Substitutions in a minibinder against a bacterial metal-binding protein

The target, a metal-binding protein from bacteria: MNRELLREEALRYGATAAVFIKAPSISVEDELVEMCRAPGCTGYGKSANCPPHVMGPREAKSFIAGFEEALFFKLDVEPVLLFSDERFRIFELIFRIAAGLEIKARSSGFKKARALAAGSCKPVFCNDEPCDVLSGSGECRHPSLARPSMEALGINVFKLAHGVGWPIHRMTKVSNPGEISSAMVAGILLFSI

The starting design, a helical minibinder of 63 residues: HVDIEELHEAMKKLFSAEFKDQKKIFKKILKKFNKKKVNKVVAYMMAMGHMPTPEQIKEILGQ

The two are predicted to dock like this:
Amino acid sequence: MNRELLREEALRYGATAAVFIKAPSISVEDELVEMCRAPGCTGYGKSANCPPHVMGPREAKSFIAGFEEALFFKLDVEPVLLFSDERFRIFELIFRIAAGLEIKARSSGFKKARALAAGSCKPVFCNDEPCDVLSGSGECRHPSLARPSMEALGINVFKLAHGVGWPIHRMTKVSNPGEISSAMVAGILLFSI
Amino acid sequence: HVDIEELHEAMKKLFSAEFKDQKKIFKKILKKFNKKKVNKVVAYMMAMGHMPTPEQIKEILGQ
Repeated sequence: MNRELLREEALRYGATAAVFIKAPSISVEDELVEMCRAPGCTGYGKSANCPPHVMGPREAKSFIAGFEEALFFKLDVEPVLLFSDERFRIFELIFRIAAGLEIKARSSGFKKARALAAGSCKPVFCNDEPCDVLSGSGECRHPSLARPSMEALGINVFKLAHGVGWPIHRMTKVSNPGEISSAMVAGILLFSI
Repeated sequence: HVDIEELHEAMKKLFSAEFKDQKKIFKKILKKFNKKKVNKVVAYMMAMGHMPTPEQIKEILGQ
């Protein structure tokens, strides 16, 4: 089974870069989930995929341990766009890449394929509506797209990015050398061969 | 070197502001502070999903 087709799929969907890592190398830190209670974490309590409703850090560690491989992928974005209406399209894209990779992995014969995104699914897919999983029907309106973010599970994305040589605070020569560093919106596909 | 406490307070104000106002506030921050250093803090915030403490900002900026 050729995992390179997964990386090609991520890039075709619009990821700036994608890199394979071993799933056991992914660090989960309990404190990161607690920090979502702090001011500025707008997703707390708003959907089934956010703290406190999403799996806790202990469960996240066990969940990740069920996988052998991961494809870590990112969107490099100008930081000002993340403080504008453009941010919803950026976050929607990372969710769609994640969903597409799950589908591609399963159709290509990989087992145990699960992907995580960035940010909350609530403002992207259910902006003016309560989360149905939490409120009434118990069923998600967008079951193939909505998913937890890496940070909601306590994954230290900054450390992960550093470990693969992605300087969150630097721009590549291709992007805009000599300009300010870009921001990164990232996702991950967990899978087994 | 930037004033870590002043930058931290400015970023807190940005992050707590109404979304519709954040773009203007961010542009003012970029004019007031070193743009490269501001964007390093933003990159951390986006990766980690939370506002860094003054100590974390100091580490991020190497100050």

The site is largely hydrophobic. Binder Leu14 in helix 1, Gln22 and Phe26 in helix 2, and Val42 in helix 3 gather around target Phe83, while binder Phe19 rests on nearby target Ser84, Arg87 and Phe88. Further along helix 3, binder Tyr44, Ala47 and Met48 meet a second patch around target Phe158. All structures and binding effects described here are computed, and none has been measured. Each step is compared with the parent, the best design up to that point, and every substitution is in the binder.

Step 1 combines Phe19Trp, Tyr44Leu and His50Phe, and is predicted to be strongly deleterious. In the parent, Phe19 lies against target Ser84, Arg87 and Phe88, Tyr44 against target Phe158, and the loop residue His50 against target Met35. The variant cannot be placed reliably. A bulkier ring at 19 or the loss of one at 44 could spoil the fit, but their effects cannot be separated.

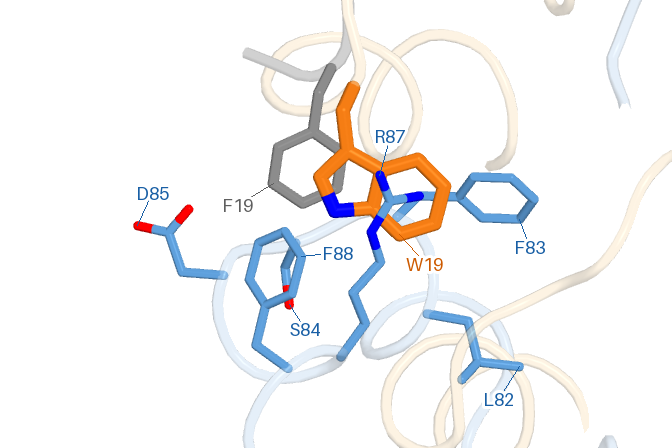
Phe19Trp, overlaid on the parent's pose, with the old side chain in gray, the new one in orange, and target residues including Ser84, Arg87 and Phe88 in blue. Here and below, any dashes link polar atoms that lie close in one sampled model; a bond that most other predictions lack is treated as absent in the text.

Step 2, Phe26Arg, is strongly disfavored by the calculation. The parent's ring covers target Pro79, Val80 and Phe83, and with arginine no dependable binding mode emerges. These nonpolar side chains probably offer nothing to compensate a buried charge.

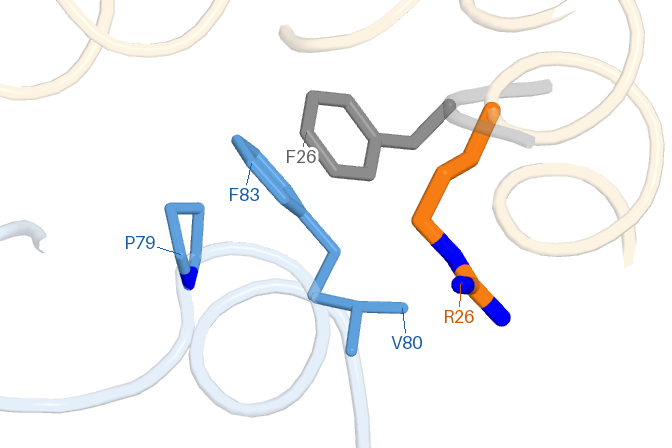
Phe26Arg, overlaid on the parent's pose, beside target Pro79, Val80 and Phe83.

Step 3 introduces Leu14Arg, Phe15Asp and Phe19His, together predicted to be very harmful. Leu14 and Phe19 normally meet the target around its Phe83 and Phe88, whereas Phe15 has no consistent partner. The variant's position is uncertain. Making this greasy face polar plausibly undermines it, though no single substitution can be blamed.

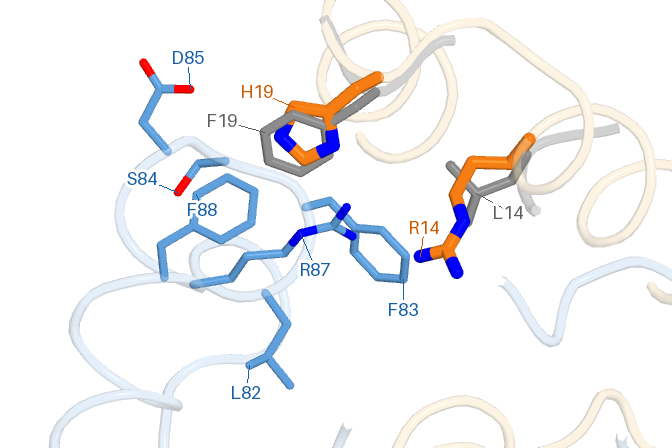
Phe19His and Leu14Arg, overlaid on the parent's pose, with target Phe83, Arg87 and Phe88.

In step 4, Leu14Phe, Lys23Arg and Ala43Leu are heavily disfavored as a set. In the parent, Leu14 touches target Phe83, Lys23 forms a backbone-to-backbone hydrogen bond with that same residue, and Ala43 in helix 3 just grazes target Ile168, Ser182 and Ala183. All the replacements are larger, so crowding is possible, but there is no trustworthy model of the complex to confirm it.

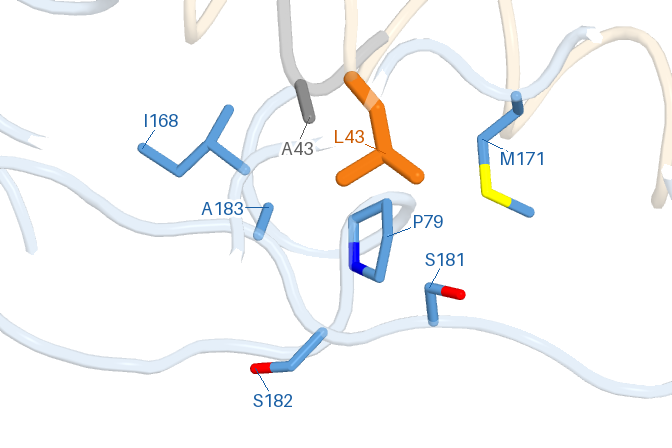
Ala43Leu near target Ile168, Ser182 and Ala183.

Step 5 makes Leu14Gln alone, which is predicted to be deleterious. Leucine's contact with target Phe83 gives way to an uncertain binding mode. Glutamine is similar in size but polar, which suggests that this position needs a hydrophobic surface, whether for the target's ring or for the binder's own fold.

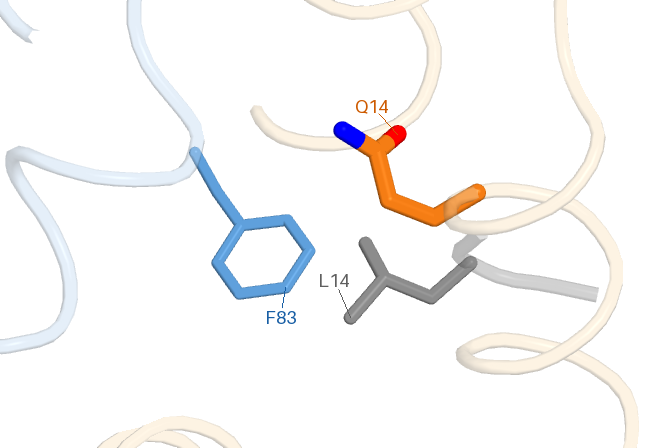
Leu14Gln beside target Phe83.

Step 6 brings Phe15Leu, Phe26Trp and Lys36Arg, and the calculation disfavors the combination. Of the original residues, only Phe26 is firmly engaged, on target Pro79, Val80 and Phe83; Lys36 in helix 3 merely brushes target Ile180. The variant has no well-defined placement. Tryptophan may be too large for the space, although that substitution is not isolated.

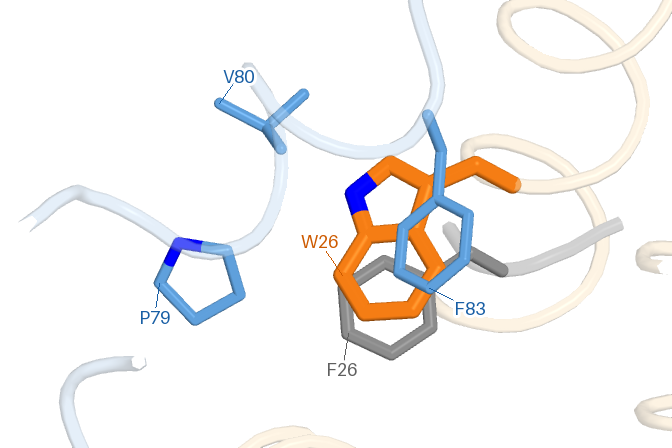
Phe26Trp with target Pro79, Val80 and Phe83.

Step 7, Phe15Lys, is predicted to be neutral and is not carried forward. Neither side chain makes lasting contact with the target, which probably explains why this helix 1 position accepts a charge while its neighbor Leu14 does not accept even glutamine.

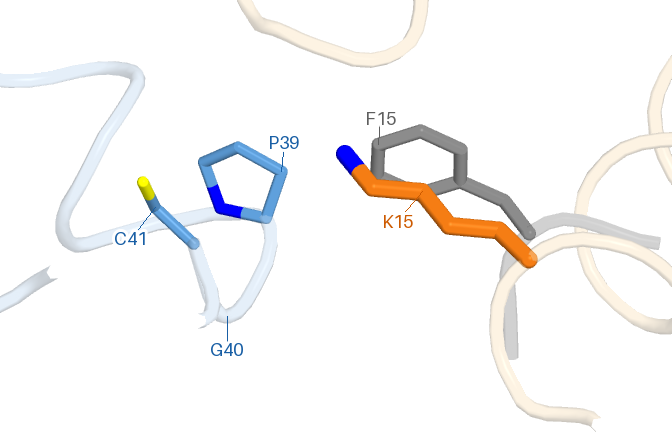
Phe15Lys with target Pro39, Gly40 and Cys41.

Ala47Met, in step 8, is predicted to be harmless but no improvement, so the parent stays. Methionine keeps alanine's contacts with target Val157 and Phe158 and extends to target Ile168 and Met184, while neighboring binder residues also gain packing. The contacts do not explain the lack of benefit, though immobilizing a flexible side chain may offset the extra burial.

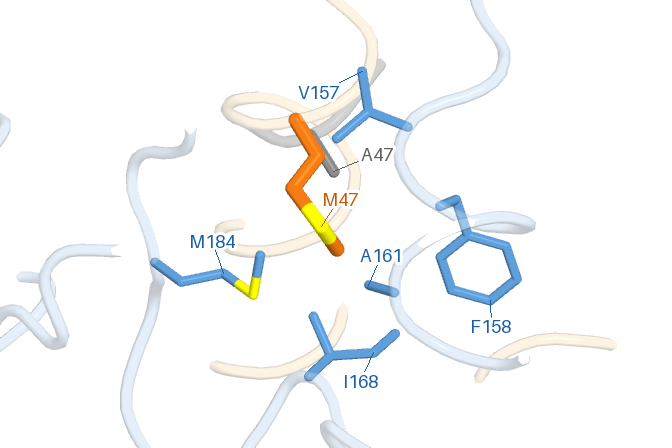
Ala47Met among target Val157, Phe158, Ile168 and Met184.

Step 9, Met46Phe, is predicted to be beneficial and becomes the parent. Methionine at this helix 3 position meets only target Leu82, whereas phenylalanine also reaches target Phe83, Arg87 and Phe91. A broad, rigid ring seems to fill this partly aromatic recess better. Elsewhere, binder Ala43 settles against target Ala183 and binder Met48 against target Val157, while binder Ala47 loses touch with target Val157 and Phe158.

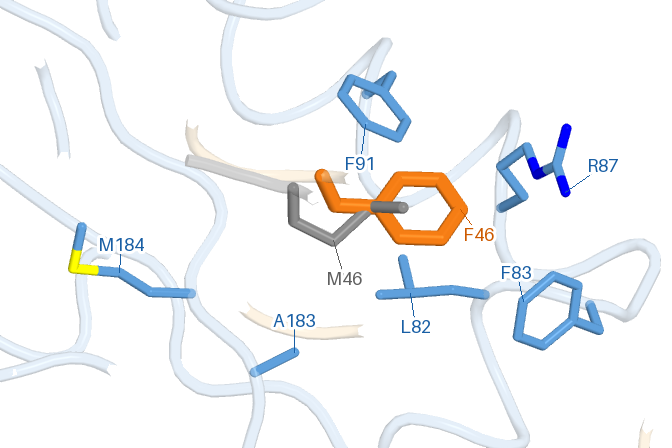
Met46Phe among target Leu82, Phe83, Arg87 and Phe91.

Step 10 makes Met48Lys, which is predicted to be severely harmful. Methionine lies across target Leu32, Asn156, Val157 and Phe158, and the lysine variant yields no convincing complex. Lysine has comparable reach, so the likely difficulty is its charged tip in a mostly nonpolar patch.

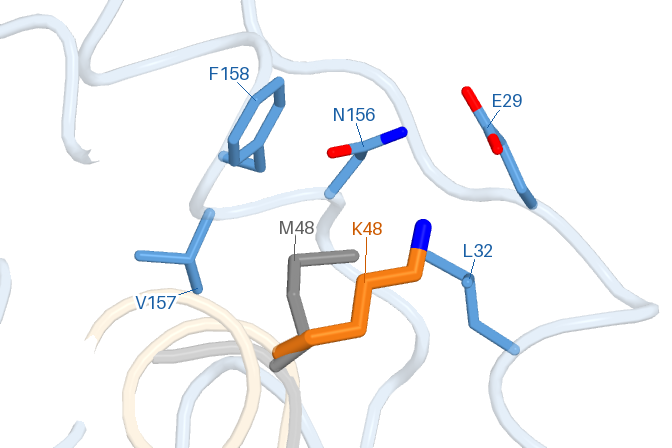
Met48Lys, overlaid on the parent's pose, with target Leu32, Asn156, Val157 and Phe158.

Phe19Tyr, in step 11, is disfavored by the calculation. The ring stays on target Arg87 and Phe88 but leaves target Ser84, perhaps shifting to accommodate the hydroxyl. Binder Lys23 regains its backbone hydrogen bond to target Phe83, and binder Lys36 meets target Pro177, but these gains do not compensate.

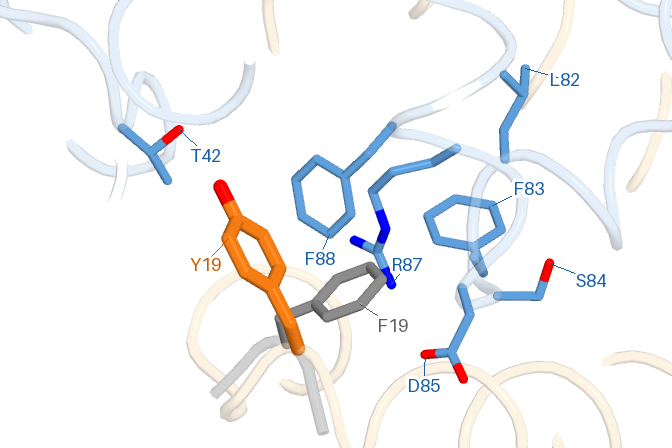
Phe19Tyr beside target Ser84, Arg87 and Phe88.

Step 12, Met48Leu, is predicted to be strongly deleterious. Methionine's seat on target Leu32, Asn156, Val157 and Phe158 is replaced by no reliable arrangement. Since leucine is also nonpolar, hydrophobicity alone appears insufficient, and the patch probably needs methionine's length and unbranched shape as well.

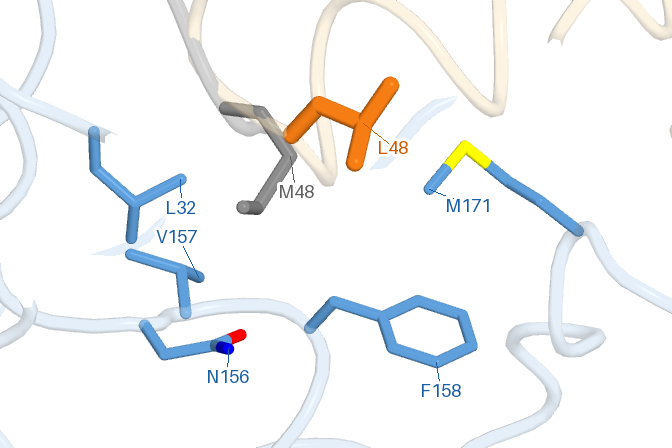
Met48Leu with target Leu32, Asn156, Val157 and Phe158.

Step 13 combines Phe19Leu, Lys36Glu and Ala43Asn; the set is favored by the calculation and carried forward. Leu19 retains target Ser84 and Phe88 and trades target Arg87 for Phe83. Where Ala43 rested on target Ala183, asparagine also touches target Ile168 and hydrogen-bonds to the backbone of target Met184. Glu36, like the lysine before it, has no steady partner. Binder Lys23 gains contact with target Val80 and the backbone bond to target Phe83, binder Ala47 recovers target Val157, and binder Val42 leaves target Pro79. An amide satisfying exposed backbone is an attractive explanation, but the credit belongs to the whole set.

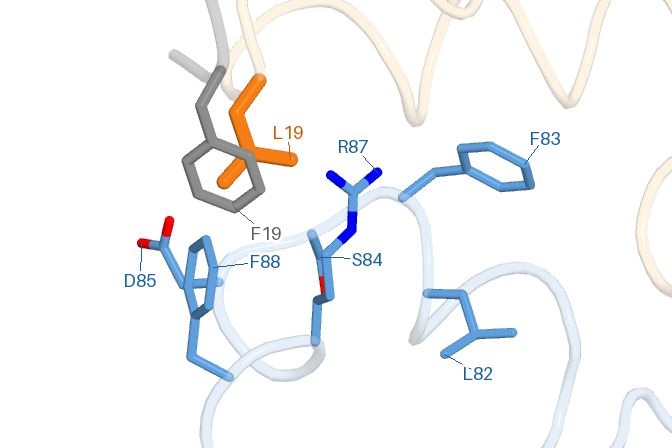
Phe19Leu beside target Phe83, Ser84 and Phe88.

Step 14, Lys40Met, is predicted to be helpful and joins the parent. Lysine at this helix 3 position touches target His169, and methionine adds target Arg170 and Ile180. Binder Glu36 and Asn39 now also lie against target Ile180, with Asn39 hydrogen-bonding to its backbone. Replacing a positive charge near the target's arginine with a nonpolar chain plausibly lets these target loops sit closer to the helix.

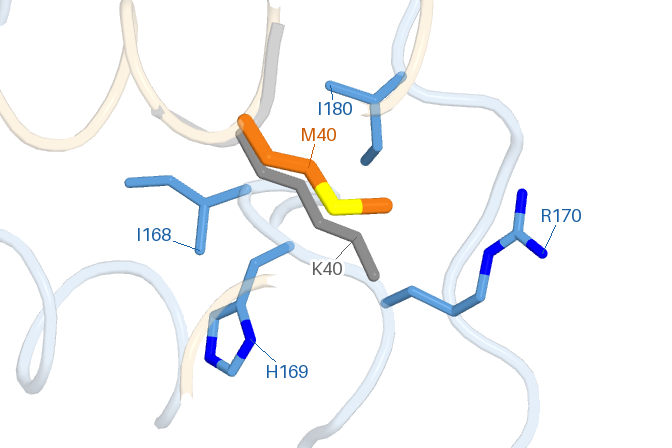
Lys40Met among target Ile168, His169, Arg170 and Ile180.

In step 15, Phe15Met, Tyr44Asn and Met48Asp are together predicted to be highly deleterious. Met15 picks up target Phe83, but Asn44 and Asp48 only skim target Phe158, on which both of their predecessors rested. Position 48 also gives up target Leu32, Asn156 and Val157, and binder Asn39 loses its bond to target Ile180. The short polar side chains probably leave the second patch poorly covered.

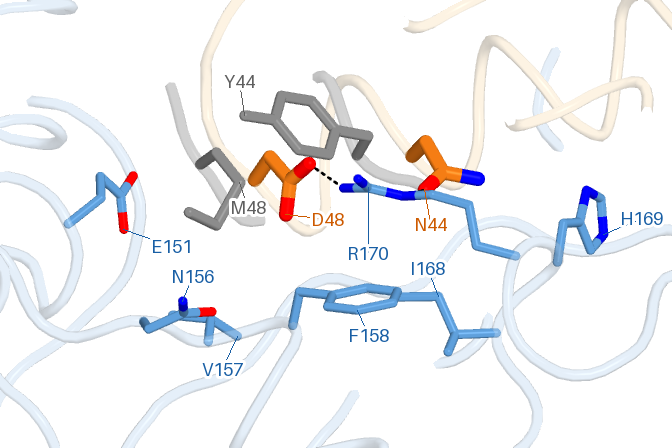
Met48Asp and Tyr44Asn with target Glu151, Phe158, Ile168 and His169.

Step 16 introduces Asn43Ala, Phe46Met and Met48Asn, which the calculation strongly disfavors. Ala43 cannot make the hydrogen bonds that the parent's asparagine now forms with the backbone of target Ile168 and Met184, and Met46 retreats to target Leu82 alone. Asn48 exchanges methionine's packing for hydrogen bonds to target Asn156 and the backbone of target Val157 and Phe158. These new bonds apparently cannot make up for the combined losses.

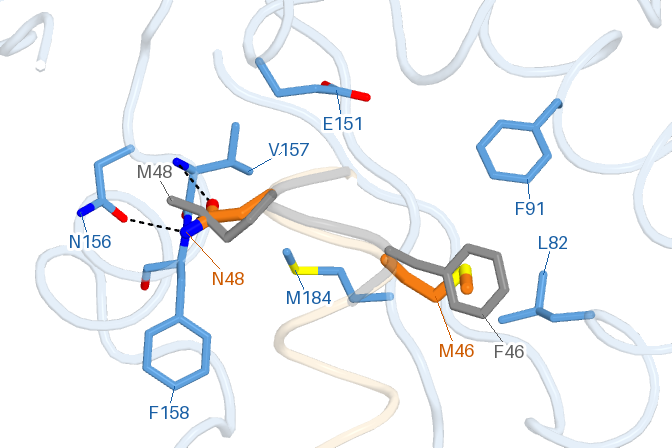
Met48Asn and Phe46Met with target Leu82, Phe91, Asn156, Val157 and Phe158.

Step 17 brings Lys23Asn, Asn43Pro and His50Leu, and is predicted to be very harmful. The binder adopts a different pose. Position 23 lets go of target Val80 and Phe83, position 43 loses target Ile168 and Met184, and position 50 moves from target Met35 to target Met171. Proline removes the bonding amide and may distort helix 3, making it a reasonable but unproven suspect.

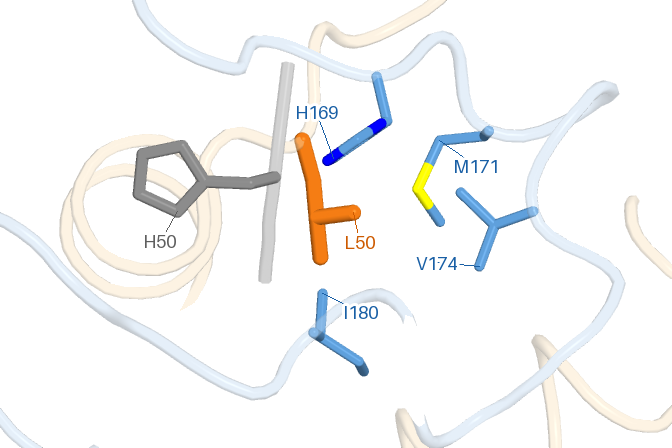
His50Leu, with the parent overlaid on the new pose, near target His169, Met171, Val174 and Ile180.

The best design overall: HVDIEELHEAMKKLFSAELKDQKKIFKKILKKFNKEKVNMVVNYMFAMGHMPTPEQIKEILGQ

It carries Phe19Leu, Lys36Glu, Lys40Met, Ala43Asn and Met46Phe, and is predicted to be far better than the start. In its confidently modelled interface, binder Glu36 forms a salt bridge with target Arg170, binder Gln22 hydrogen-bonds to target Arg87, and binder Ile60 in helix 4 reaches target Phe158 and His169.

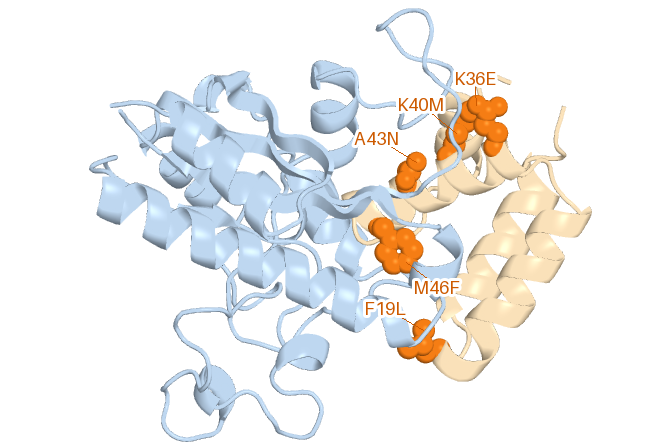
The whole final complex, with the target in pale blue, the binder in pale orange, and side chains that differ from the start as orange spheres.

The predictions favor a binder that covers both hydrophobic patches with closely fitted side chains. Around target Phe83, that means leucine at binder position 14 and phenylalanine at 26 and 46, each supported by a single substitution. Binder position 19 accommodates phenylalanine or leucine, while tyrosine is disfavored. At target Phe158, the calculation prefers methionine at binder position 48, even over leucine. Binder Tyr44 seems worth keeping beside it, though it is changed only in combinations.

Along the target's loops and adjoining strand, the predictions favor methionine over lysine at binder position 40. With less direct evidence, they also favor an asparagine at 43 that bonds to target backbone and a glutamate at 36 facing target Arg170. A charge at binder position 15 or a longer side chain at 47 makes little predicted difference. The things to avoid are polar or charged replacements at binder positions 14, 26 and 48, probably proline within helix 3, and the assumption that a similar side chain or an added contact will preserve or improve predicted binding.